# Designing a nanobody against an anti-sigma factor antagonist

The target is an anti-sigma factor antagonist from Clostridia.

Target sequence: MRLLHKKIGNTLVIRPEGELDMSVAEPFRQGVDQLLEQHPGCDLCLDLEAVSFIDSSGLGVILGRYKKLSATRLKMSICSPRPPVKRILELSGVMRIMPVYDSLEQLAQM

Starting nanobody, numbered sequentially: QVQLVESGGGLVQAEGSLRLSCLVSGDISSIYVLGWYRQAPGKQREFVARILFVDITDYADSVRGRFTISKDNSKKTLYLQMGSLQPEDTAVYYCRLEAYSSYWGQGTQVTVSS

Computed backbone of the complex, before any changes:
Amino acid sequence: MRLLHKKIGNTLVIRPEGELDMSVAEPFRQGVDQLLEQHPGCDLCLDLEAVSFIDSSGLGVILGRYKKLSATRLKMSICSPRPPVKRILELSGVMRIMPVYDSLEQLAQM
Amino acid sequence: QVQLVESGGGLVQAEGSLRLSCLVSGDISSIYVLGWYRQAPGKQREFVARILFVDITDYADSVRGRFTISKDNSKKTLYLQMGSLQPEDTAVYYCRLEAYSSYWGQGTQVTVSS
């Protein structure tokens, strides 16, 4: 899976698009991992602005990357979730374990 | 379709213990929260404990330190270990699963005698 990405400071920002569900969970995981390998030592931010839907398979990828980064003392965050996706992040507890910013500009200022 | 079946309720004396189980069946691919609620006669259903998708647990203040929520994914079972039970814990206990829809079990009666 090819993912749009850029760096802001020492943070790799990855921007998936569409629905993060069972059909794309494994390609998404592999795409994120490949980018992380190409940018060692970077924190990760997932820019969810273009994500319309997320299920437990997509959340599982997010949580798995969070645990992987935490094991090497790197940080993970999320920015720009649309309201329905943000509600899922709240319900699932993701917002309790990592920062969730309203915009990419908010990440850059912190 | 998701189904929840509670078990483990009964009559117990004060300071006693019980363990409730909730067997989850059906399509559970989108579970975000599992929890326990309770309802005493004449009262509203109230939150007891929950475990979030990220494995964080929350407890109502009235049960913190006495009750422990846990799950066993291989058995598709949610547990509530209840210790130091008091007459005020007497209620029907309900398992709840939150996904895109909210699902409730039929409940199991817990009665704590003095």

All structures and binding outcomes here are computed predictions, not measurements.

## Trial 1: D58E

Is the D58E variant a poorer binder than its parent, the starting design?

Prediction: Yes, a poorer binder.

Binder D58, in CDR2, forms a salt bridge with target R96. Glutamate keeps both charge and bridge, so the contacts do not explain the decline. The longer side chain may fit less comfortably. D58 stays.

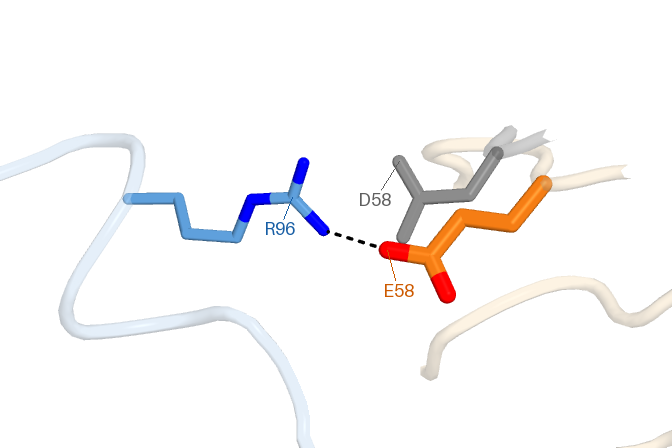
D58E beside target R96, with the old side chain gray, the new one orange and target residues blue. Each close-up shows one of several predicted models, with close polar atoms joined by dashes; the discussion ignores those that don't recur across predictions.

## Trial 2: F53Y and Y100F

Would F53Y and Y100F together be worth keeping?

Prediction: No, binding declines sharply.

Binder F53, in CDR2, rests against target S56, L59, G60, L63 and S92. Binder Y100, in CDR3, touches the target's own F53 and hydrogen-bonds to its I54 backbone. With a hydroxyl added to one ring and removed from the other, no reliable pose emerges. Either change could be responsible, and both are dropped.

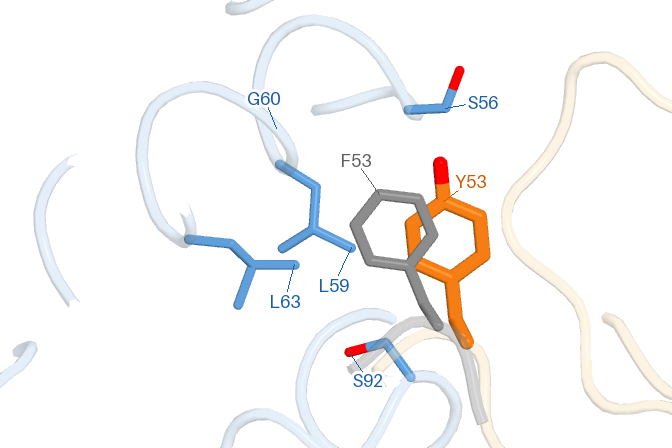
F53Y with target S56, L59, G60, L63 and S92.

## Trial 3: L52F

True or false: relative to the parent, L52F would favor binding.

Prediction: False; it would strongly disfavor binding.

Binder L52, in CDR2, lies against target R96. The variant cannot be placed confidently, perhaps because a rigid ring crowds this spot. Leucine remains.

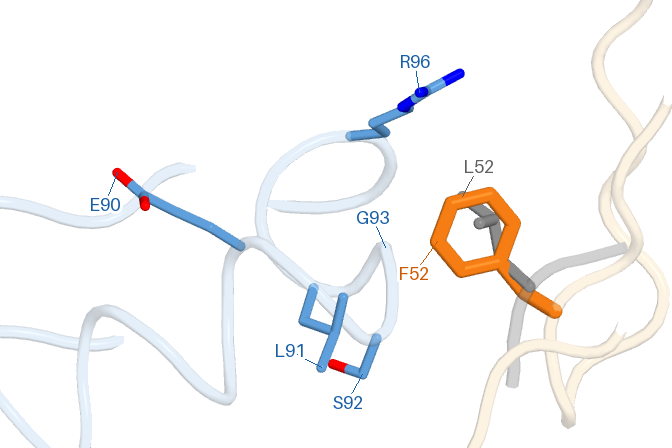
L52F overlaid on the parent's pose, near target E90, L91, S92, G93 and R96.

## Trial 4: L52I and D58N

Does the variant with L52I and D58N bind more poorly than the parent?

Prediction: Yes, far more poorly.

Both binder positions meet target R96. Isoleucine branches nearer the backbone than leucine, and asparagine lacks the charge for a salt bridge. The pose becomes uncertain, the effects cannot be separated, and neither change is kept.

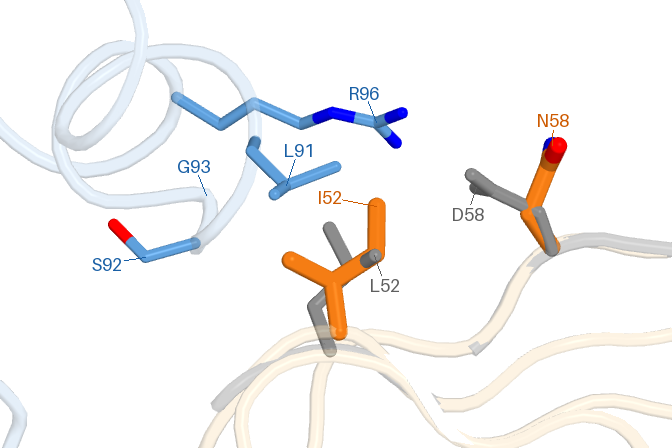
L52I and D58N overlaid on the parent's pose, near target L91, S92, G93 and R96.

## Trial 5: S29D

If S29D were adopted, would it be worth keeping?

Prediction: Not especially; binding barely changes.

Binder S29, in CDR1, hydrogen-bonds through its backbone to target S56. Aspartate keeps this link and adds a backbone-to-backbone bond, while binder E98 gains contact with target L91. Reliance on the backbone may explain why the side chain matters little. S29 stays.

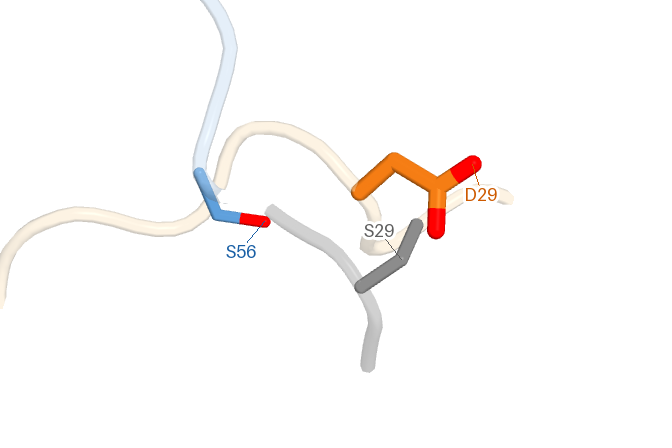
S29D beside target S56.

## Trial 6: V54L

True or false: V54L would improve on the parent's binding.

Prediction: False; it would weaken binding.

Binder V54, in CDR2, nestles among target L63, G93, V94 and I97, its backbone bonded to that of S92. Leucine yields no dependable pose. This hydrophobic site may lack room for a longer side chain, so valine stays.

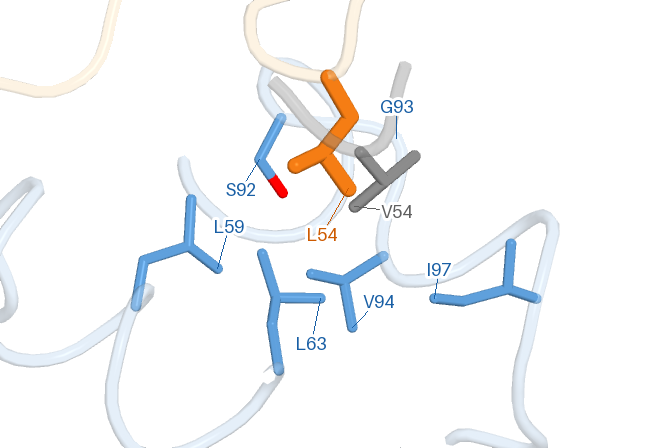
V54L with target L59, L63, S92, G93, V94 and I97.

## Trial 7: Y32F and S101G

Is the variant with Y32F and S101G a poorer binder than the parent?

Prediction: No, it is a better binder.

Binder Y32, in CDR1, touches target L59, I88, L91 and S92. F32 trades L91 for D55, and binder L52 gains target S92. Position 101, in CDR3, makes no lasting contact as serine or glycine.

Shedding a hydroxyl may suit the ring's largely hydrophobic surroundings, or glycine may relax CDR3. Neither can be credited alone, and both enter the new parent.

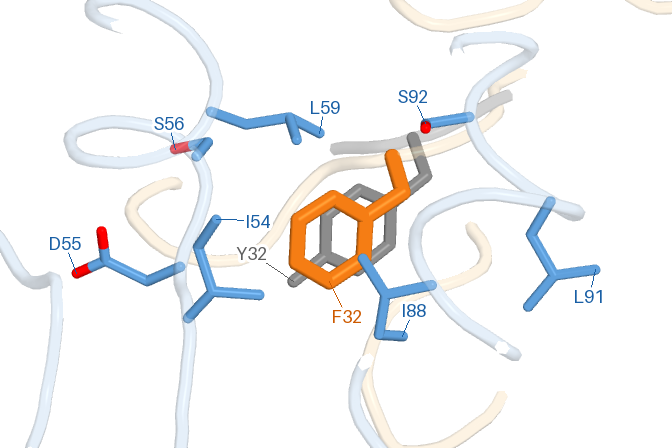
Y32F with target I54, D55, S56, L59, I88, L91 and S92.

## Trial 8: Y100F

Would Y100F alone be worth adopting?

Prediction: No, binding falls steeply.

In this parent, binder Y100 touches target F53 and I88 and hydrogen-bonds to the I54 backbone. F100 loses these contacts and meets L91 instead. The hydroxyl probably anchors the ring, and its loss may also account for trial 2. Tyrosine stays.

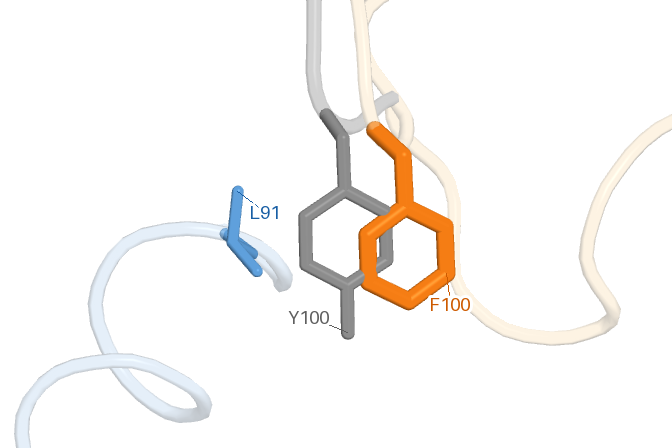
Y100F near target L91, with the parent overlaid on the new pose.

## Trial 9: D58T

True or false: D58T would favor binding.

Prediction: False; it would greatly disfavor binding.

Neutral threonine loses the salt bridge to target R96 and only grazes I97. The nanobody shifts: its I31 meets target S56, L59 and S92, while its S29 releases target S56 and its F32 leaves target D55. Together with trial 1, this suggests that both charge and length matter. D58 is retained.

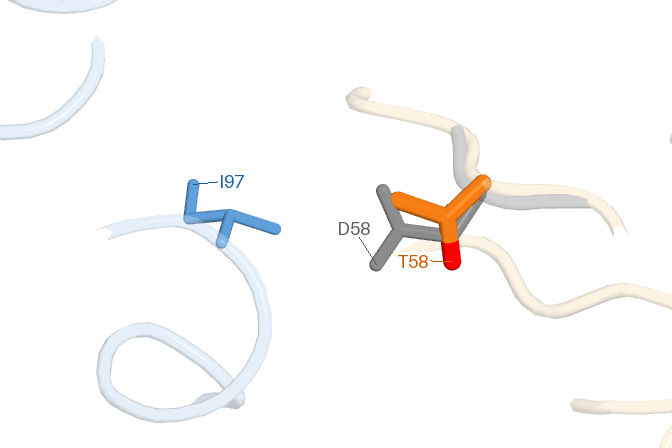
D58T near target I97, with the parent overlaid on the new pose.

## Trial 10: S30N

Is the S30N variant a poorer binder than the parent?

Prediction: No, it binds better.

Binder S30, in CDR1, only brushes target F53, D55 and S56. Asparagine settles against D55 and hydrogen-bonds to S56, including its backbone. The amide's longer reach seems to suit this polar spot, although binder S29 loses its backbone-to-backbone bond with target S56 and binder L52 leaves target S92. N30 joins the parent.

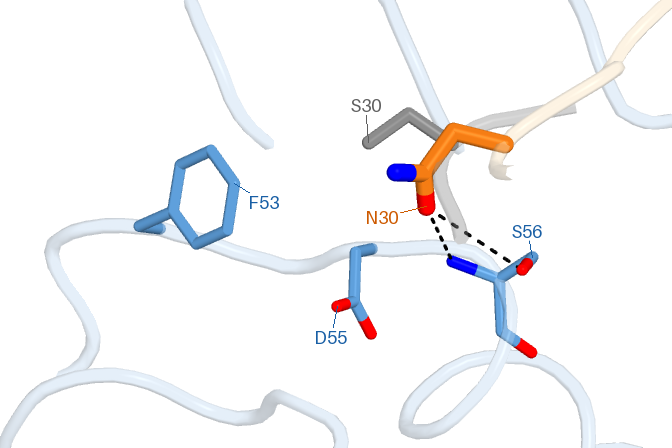
S30N with target F53, D55 and S56.

## Trial 11: V33I and I56L

Would V33I and I56L be worth keeping as a pair?

Prediction: No, binding declines greatly.

Binder V33, in CDR1, contacts target L91, and binder I56, in CDR2, contacts target R96. The changes enlarge one side chain and reshape the other, leaving no trustworthy pose. Either might spoil a close fit, and both are discarded.

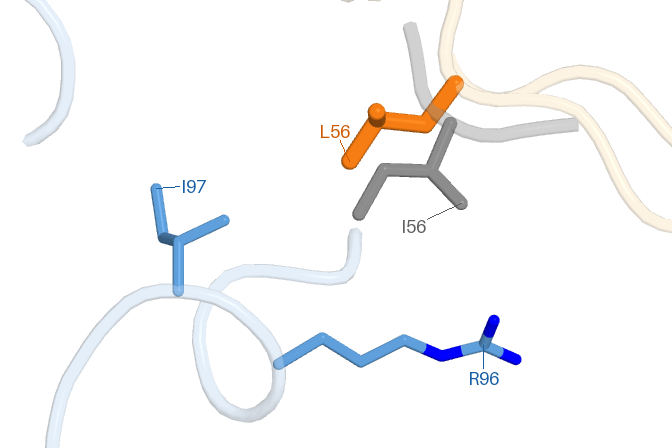
I56L overlaid on the parent's pose, near target R96 and I97.

## Trial 12: L52I

True or false: L52I on its own would favor binding.

Prediction: False; binding would be much weaker.

Binder L52 now lies against target G93 and R96. Isoleucine, like phenylalanine earlier, leaves the pose unresolved. Since isoleucine matches leucine in size, shape appears decisive. This change alone could explain trial 4, and L52 stays.

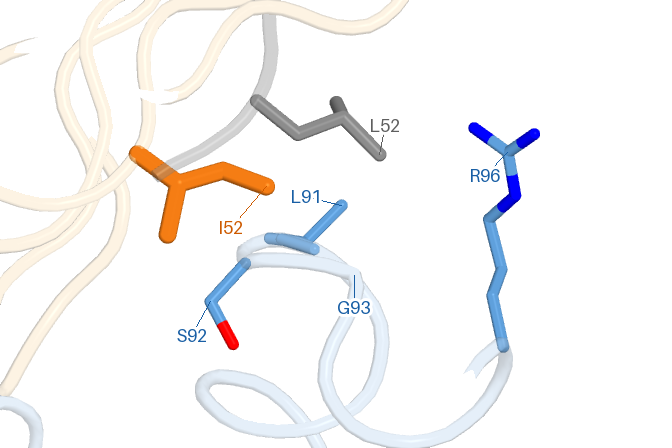
L52I with target L91, S92, G93 and R96.

## Trial 13: N30R and F53Y

Does the variant with N30R and F53Y bind more poorly than the parent?

Prediction: Yes, more poorly.

Binder R30 gives up asparagine's contacts with target D55 and S56 and leans on target F53. Binder Y53 keeps the backbone bond to target S92, trades G60 for L63 and hydrogen-bonds to the S56 backbone. Losing the amide or adding a hydroxyl near leucines could each be costly. Neither change is kept.

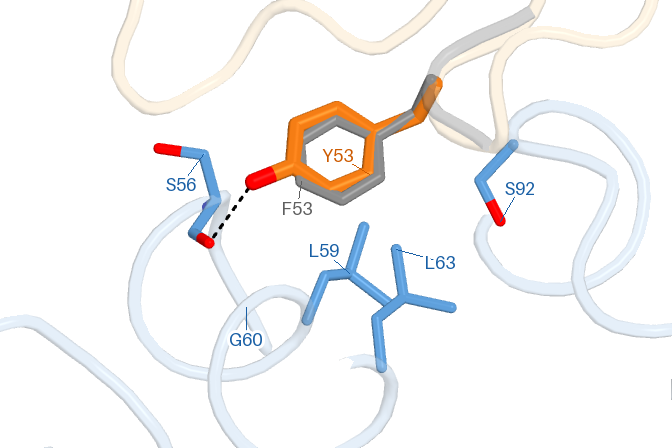
F53Y with target S56, L59, G60, L63 and S92.

## Trial 14: F53L and A99L

If F53L and A99L were adopted, would they be worth keeping?

Prediction: No, binding drops sharply.

Binder L53 holds target L59 and S92 and gains L63, but loses S56 and G60. In CDR3, A99 scarcely reaches target L91, whereas L99 presses against I88. CDR1 also loosens, with binder F32 leaving target S56 and L59. The missing ring or the added bulk could be responsible, and the parent stands.

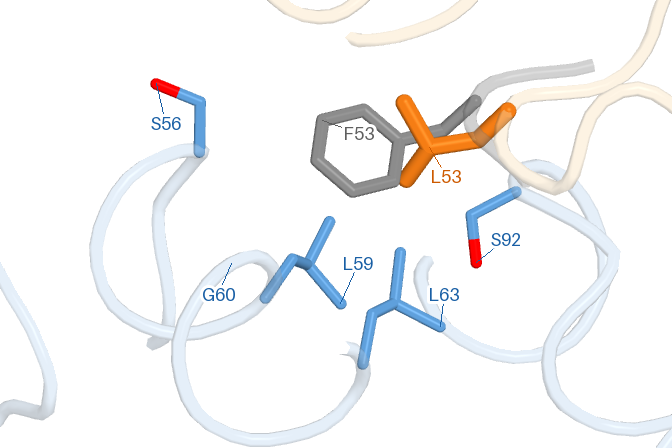
F53L with target S56, L59, G60, L63 and S92.

## Trial 15: I56L and Y100R

True or false: I56L with Y100R would favor binding.

Prediction: False; the pair would disfavor binding.

Binder L56 preserves the contact with target R96. Binder R100 still touches target F53 but loses I88 and the bond to the I54 backbone. That loss echoes trial 8 and is the likelier cause, though it is not isolated. Both changes are dropped.

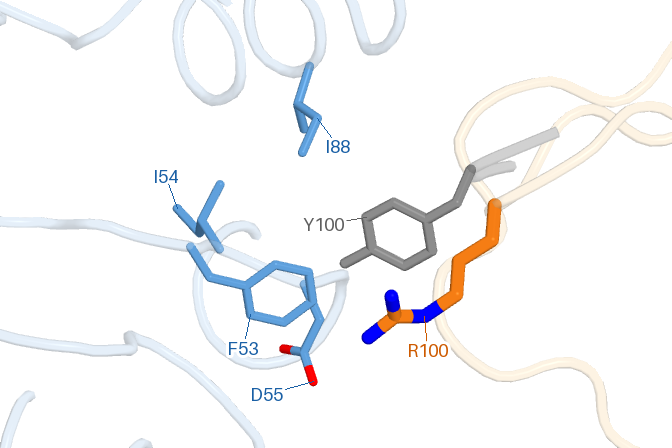
Y100R with target F53, I54, D55 and I88.

## Trial 16: A99G

Is the A99G variant a poorer binder than the parent?

Prediction: No, it is a better binder.

Like alanine, binder G99 only skims target L91, so the benefit is probably indirect, perhaps from a more pliable CDR3. Binder F32 and L52 gain target S92, and binder S29 regains its backbone-to-backbone bond with target S56, while N30 loses its bond to that backbone. G99 is kept.

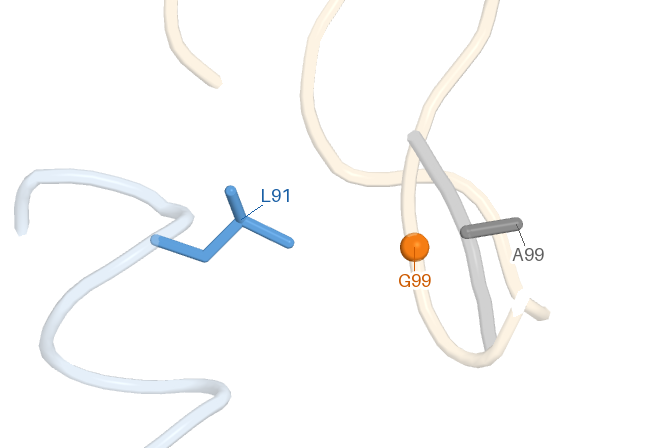
A99G beside target L91.

## What this target wants from a binder

The best design carries S30N, Y32F, A99G and S101G. It has a confidently modelled interface and is predicted to bind far better than the start.

Final sequence: QVQLVESGGGLVQAEGSLRLSCLVSGDISNIFVLGWYRQAPGKQREFVARILFVDITDYADSVRGRFTISKDNSKKTLYLQMGSLQPEDTAVYYCRLEGYGSYWGQGTQVTVSS

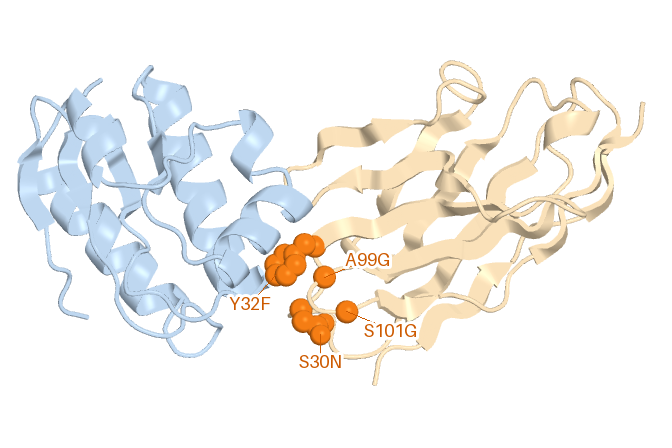
The final complex, with the target pale blue, the binder pale orange and changed side chains as orange spheres.

The predictions favor closely fitted hydrophobic side chains against the target's helices. Binder F32 and F53 cover the area around target L59 and S92, V33 meets L91, and compact V54 sits by L63, V94 and I97. Target R96 is best served by leucine at binder position 52 and aspartate at 58, with I56 alongside.

At the target's loop, the predictions favor tyrosine at binder position 100, bonded to the I54 backbone. Asparagine helps at binder position 30, although its hydrogen bonds are not a steady feature of the final interface. Glycine is favored at 99, and possibly at 101.

The changes to avoid are those that reshape binder position 52, enlarge 54, lengthen or neutralize 58, or remove the hydroxyl at 100. Replacing binder F53 also looks unfavorable, though it is only ever tested alongside other changes.